Mutating a minibinder against the chaperone NapD

Target, NapD from Hyphomicrobium (possibly a single domain): MRDSDRGAVVHISSAVIRCLPAAVETVRGCIEALGMAEVVHVEGNKLIVIIEGPSSGTVGDCLTQISAYEGVVSAAMVYEQVEPAESAGEEA

Starting binder, 80 residues: MDELYEEMKEEIRESDDYREVIKVFAKFLTLFYMRNGELDLEGFAEVLEGLVEDAESEEERVLAQVFKERIEELIRERRR

The binder lays its second helix across NapD's strands. That surface offers nonpolar side chains (I12, V16, I48, I50, V78), an aromatic Y79 and acidic residues (E43, E52, E83). All structures and effects here are computed, with outcomes judged at the predicted interface rather than measured. Every mutation is in the binder, and each variant is built on and compared with the incumbent, the best design so far.

1. With K23R and F67M, the binder is predicted to bind more strongly. Arginine keeps the lysine's salt bridge to NapD's E52, though it gives up close packing with I50 and E52. Position 67 loses a marginal touch on the target's Q81, while binder M34 gains contact with NapD's V16. Arginine's broad charged group may suit this acidic spot, but neither mutation is tested alone. Both carry forward.

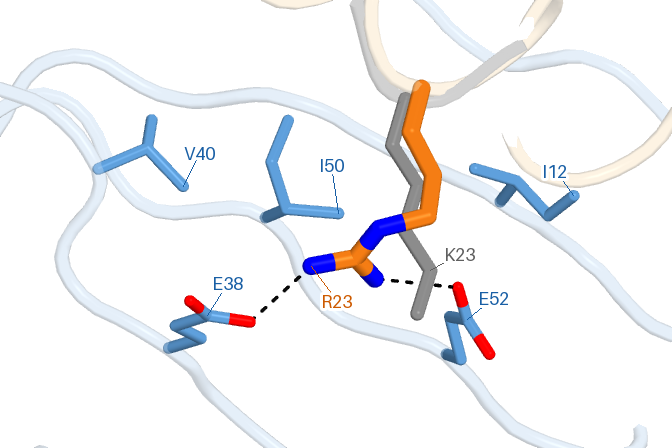
K23R near NapD's E38, I50 and E52, with the old side chain gray, the new one orange and target residues blue. Each close-up shows one of several predicted models, with close polar atoms joined by dashes; a bond that most other predictions lack is treated as absent in the text.

2. Under D17T, Y18R and R70L, predicted affinity goes up. Where Y18 only rests against NapD's E83, R18 adds a salt bridge, a plausible source of the gain. T17, in a loop, grazes the target's C-terminal tail. On helix 4, L70 gives up the arginine's hydrogen bond to NapD's Y79 and its packing with Q81. All three enter the incumbent.

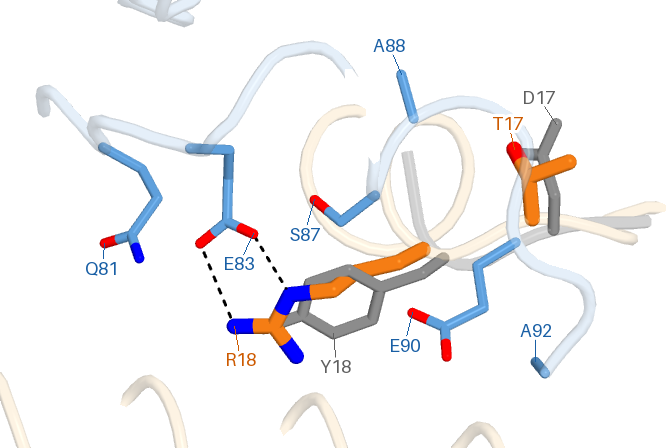
Y18R and D17T beside NapD's E83, A88, E90 and A92.

3. Modelled binding under K27D and L29Q is badly impaired. D27 trades the lysine's hydrogen bond to the backbone of NapD's V40 for one to H41, and brings negative charge to an already acidic target. Q29 still meets the target's Y79, but a polar amide probably covers that ring less well than leucine. The incumbent stays.

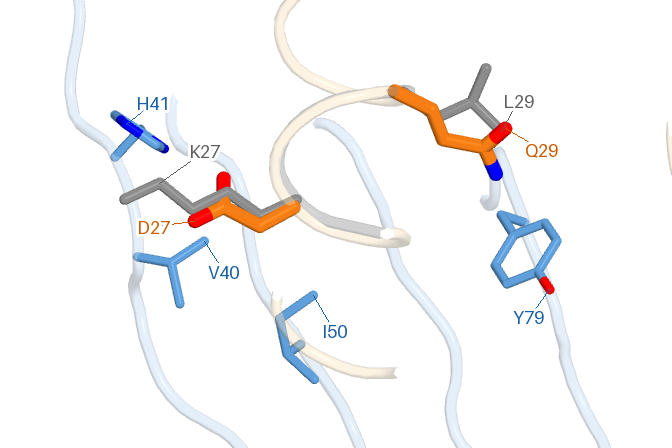
K27D and L29Q with NapD's V40, H41 and Y79.

4. Given A26L, K27R and R35Q, the binder is expected to bind far less strongly. L26 reaches beyond NapD's Y79 to I12 and S13, but binder F25 and L29 both lose Y79, suggesting that the extra bulk displaces its neighbors. Q35 forfeits the salt bridge to the target's E43, while R27 preserves the lysine's contacts. None is kept.

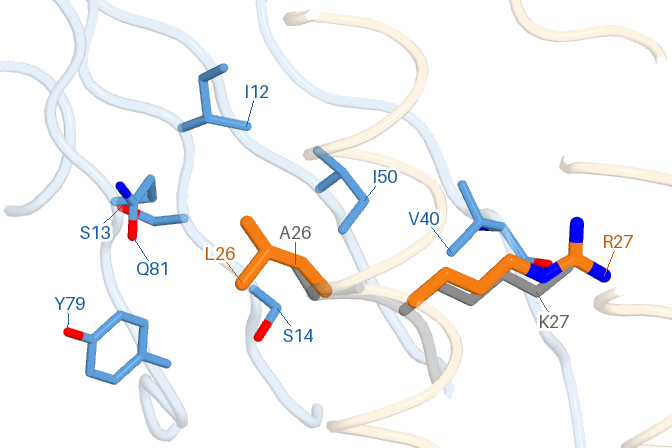
A26L and K27R among NapD's I12, S13, V40 and Y79.

5. Under D16N, R18Q and F25L, computed affinity goes down. Neutral Q18 cannot form the salt bridge to NapD's E83 and hardly reaches it, which fits the idea that positive charge helps here. N16 loses a backbone hydrogen bond to the target's A92, and the smaller L25 stays against Y79. The incumbent holds.

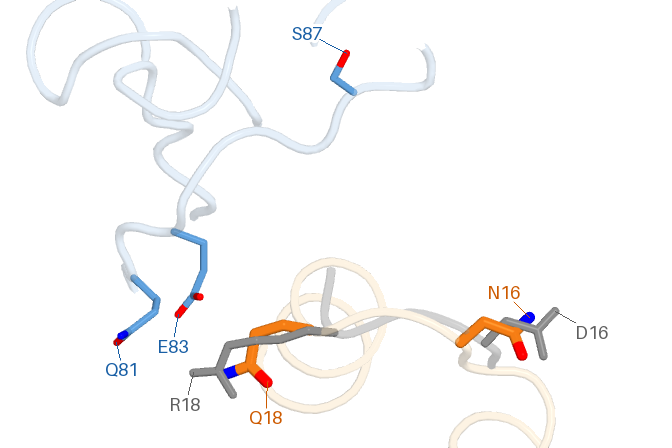
R18Q and D16N near NapD's Q81, E83 and S87.

6. Predicted binding under I22P, K27R and L39N is severely impaired. I22 sits against NapD's I12, Q81 and E83; proline loses I12, gains a backbone hydrogen bond to Q81 and probably distorts helix 2. Binder R18 and R19 lose their salt bridges to the target's E83 and E52. This time R27 misses the hydrogen bond to NapD's V40, and N39 loses a faint contact with V78. The variant is dropped.

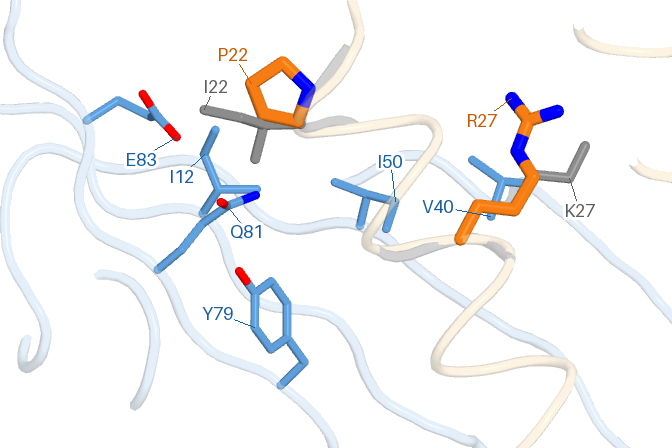
I22P and K27R with NapD's I12, V40, Q81 and E83.

7. With E10R, D16G and V47I, the binder should bind about as strongly, by prediction. Positions 10 and 47 make no lasting contact before or after. G16 loses the backbone hydrogen bond to NapD's A92 and just brushes E91, so that bond looks dispensable. The incumbent is unchanged.

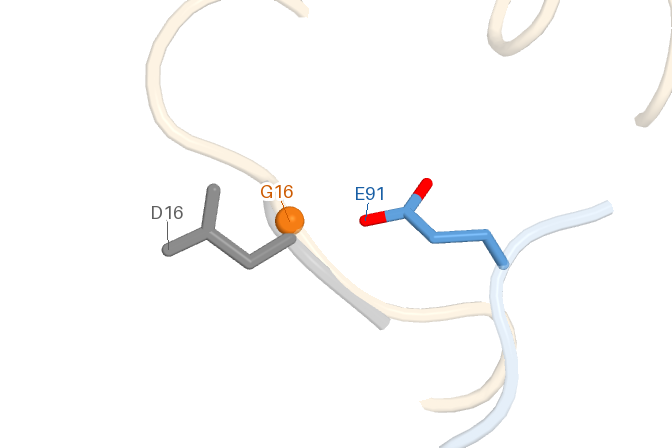
D16G next to NapD's E91.

8. Under E14A and I71V, predicted affinity holds steady. These positions, on helices 1 and 4, stay clear of NapD with either side chain, which probably explains why trimming them matters so little. Neither is adopted.

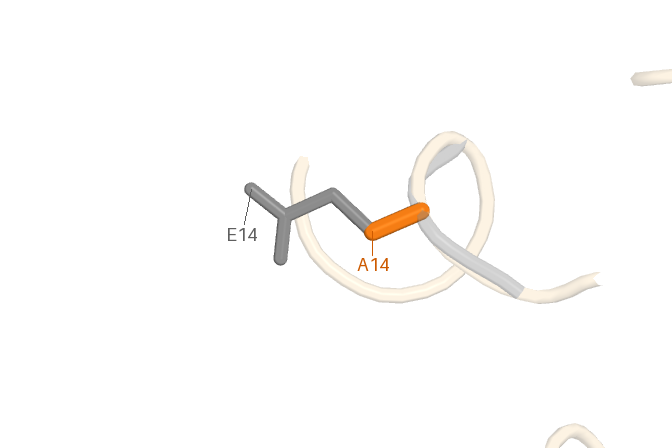
E14A, with no target residue close enough to be drawn.

9. Computed binding under D16M, A26F and R35H is heavily impaired. F26 touches NapD's I12, Y79 and Q81, but binder I22 loses Q81 and F25 loses Y79. As with leucine, a larger residue at 26 seems to gain contacts at its neighbors' expense. H35 replaces the salt bridge to the target's E43 with a hydrogen bond and packing, and M16 lets go of A92. The incumbent remains.

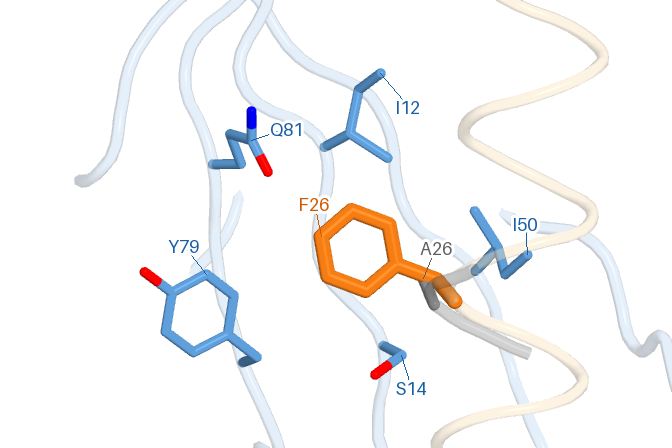
A26F facing NapD's I12, Y79 and Q81.

10. Carrying L29V, L70G and E73S, the binder is predicted to bind much less strongly. The shorter V29 no longer reaches NapD's Y79, and binder K27 loses its hydrogen bond to the target's V40. Positions 70 and 73 have only slight contacts to lose, though glycine could loosen helix 4. All three are discarded.

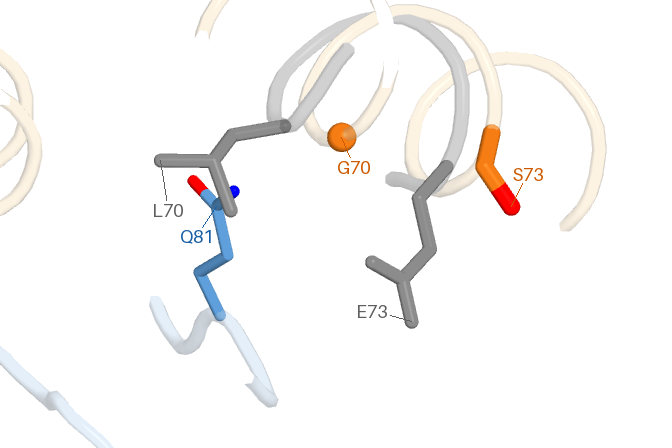
L70G and E73S near NapD's Q81, with the old binder laid onto the new pose.

11. Under R18Y, R19V and K27Y, modelled affinity falls sharply. All three new side chains find something to lean on, with Y27 spreading over NapD's V40, H41 and I48. Gone, however, are the salt bridges from 18 to the target's E83 and from 19 to E52, and the hydrogen bond from 27 to V40. Packing apparently cannot replace these positive charges, and the incumbent stays.

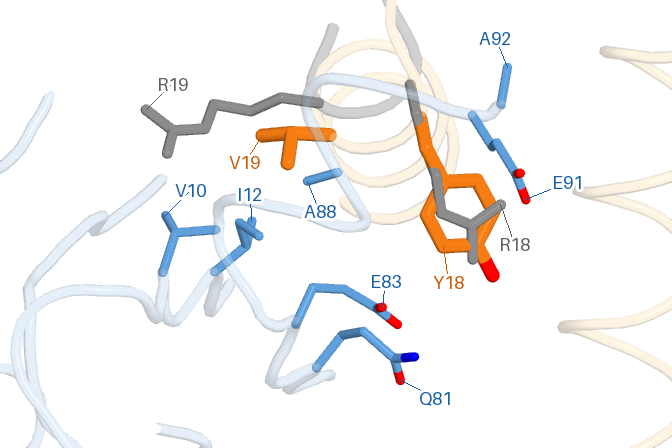
R18Y and R19V among NapD's V10, I12, E83, A88 and A92.

12. Predicted binding under Y33F, L70T and E73R is impaired. Without the hydroxyl, F33 keeps NapD's V78 but loses V16. T70 skims the target's Y79 and Q81 as leucine does, and R73 loses a faint touch on Q81. These small contact changes do not clearly explain the drop. Nothing carries forward.

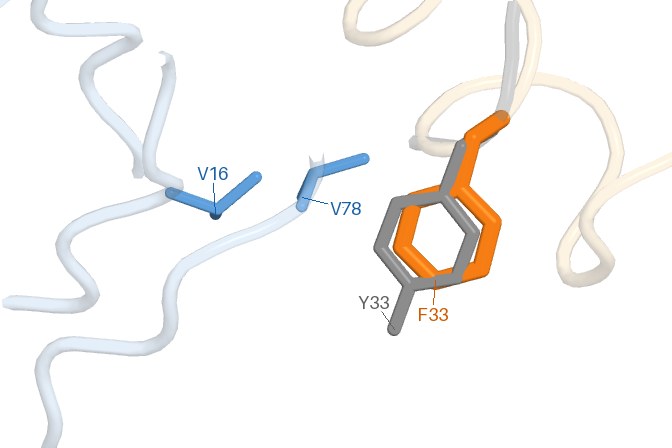
Y33F beside NapD's V16 and V78.

13. With R19M, T30V and M34N, the binder is expected to bind far less strongly. M19 finds packing but loses the salt bridge to NapD's E52. V30 has threonine's shape without its hydroxyl, so it keeps the target's I48 and V78 and loses the hydrogen bond to S14. N34 hydrogen-bonds to NapD's E43 and K46 but gives up methionine's nonpolar contact with I48. Any of these could contribute, and the variant is set aside.

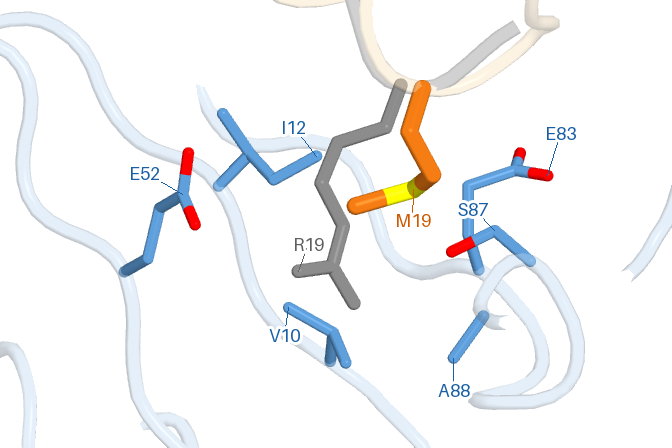
R19M near NapD's V10, I12, E52 and E83.

14. Under D16K, F25Y and A26L, computed affinity goes down. L26 again reaches NapD's I12 and S13 while binder positions 25 and 29 lose Y79. The repeat points to crowding from 26, although the new hydroxyl at 25 may also matter. K16 retains the backbone hydrogen bond to the target's A92. The incumbent holds.

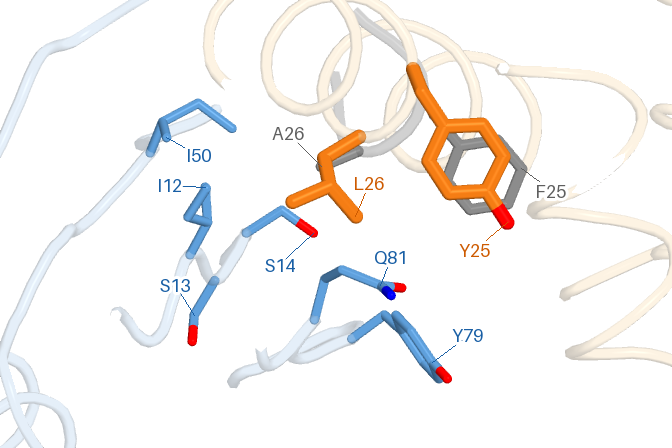
A26L and F25Y with NapD's I12, S13 and Y79.

15. Modelled binding under E46A, V62R and R79N is improved. V62, on helix 4, only grazes NapD's A92, whereas R62 forms a salt bridge with E91 and a hydrogen bond to the A92 backbone. Binder positions 46 and 79 stay off the target, making R62 the likeliest contributor. The gain comes despite binder D16 now lying near the like-charged E91. This variant becomes the incumbent.

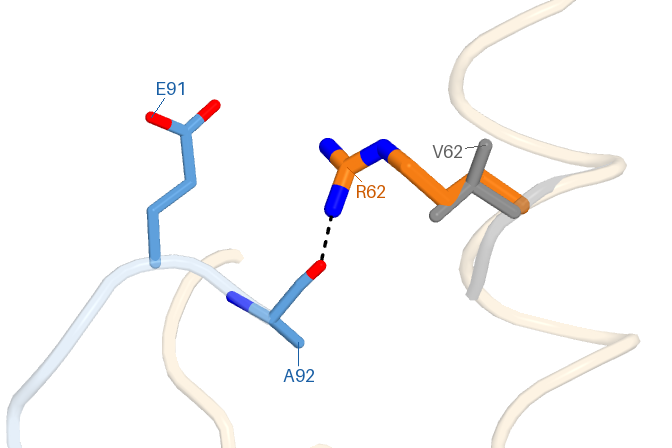
V62R beside NapD's E91 and A92.

16. Given L31E and L39V, the binder is predicted to bind less strongly. E31 meets NapD's H41 and I48 just as leucine does, and V39 still only brushes V78, so the contacts alone do not explain it. A carboxylate probably fits poorly against the nonpolar I48, near the target's acidic E43. Neither is kept.

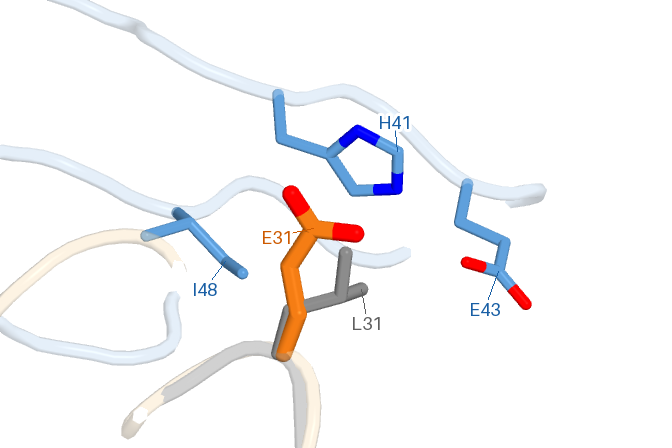
L31E with NapD's H41, E43 and I48.

17. Under S15A, Y33A and D54E, predicted affinity holds roughly steady. A33 abandons NapD's V16 and V78, while positions 15 and 54 remain out of contact. The ring at 33 therefore seems expendable, which cautions against blaming Y33F for the drop in variant 12. The incumbent stays.

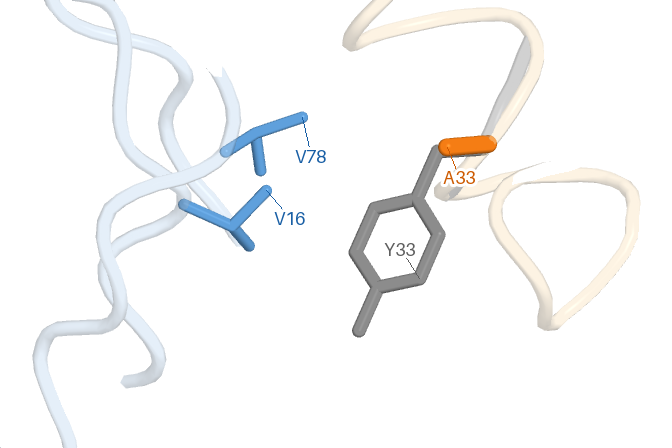
Y33A near NapD's V16 and V78.

The best design overall is variant 15, which carries D17T, Y18R, K23R, E46A, V62R, F67M, R70L and R79N. Its modelled interface is confident, and its predicted binding is far better than the starting binder's.

Final sequence: MDELYEEMKEEIRESDTRREVIRVFAKFLTLFYMRNGELDLEGFAAVLEGLVEDAESEEERRLAQVMKELIEELIRERNR

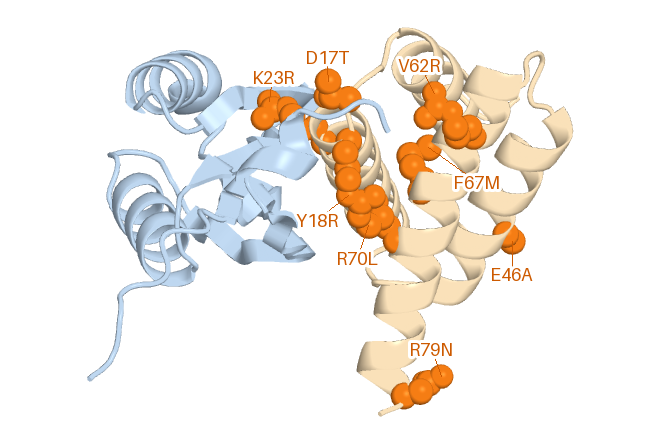
The final complex, with NapD pale blue, the binder pale orange and side chains that differ from the start as orange spheres.

Since mutations always come in groups, advice on single positions is inference. The predictions favor positive charges facing NapD's glutamates: binder R18 to E83, R19 to E52, R23 to E38 and E52, R35 to E43, and R62 to E91 in the tail. They also favor lysine at 27, hydrogen-bonded to the backbone of the target's V40.

Between those charges, the models prefer a snug, mostly nonpolar face on helix 2. Binder I22 lies against NapD's I12; F25, a small A26 and L29 share Y79; L31 and M34 cover I48; and T30 offers its hydroxyl to S14. Binder positions 10, 14, 15, 33, 47, 54 and 71 appear to tolerate the changes tried. The predictions argue against bulk at 26, proline at 22, acids at 27 or 31, a shorter or polar residue at 29, and trading salt bridges for extra packing.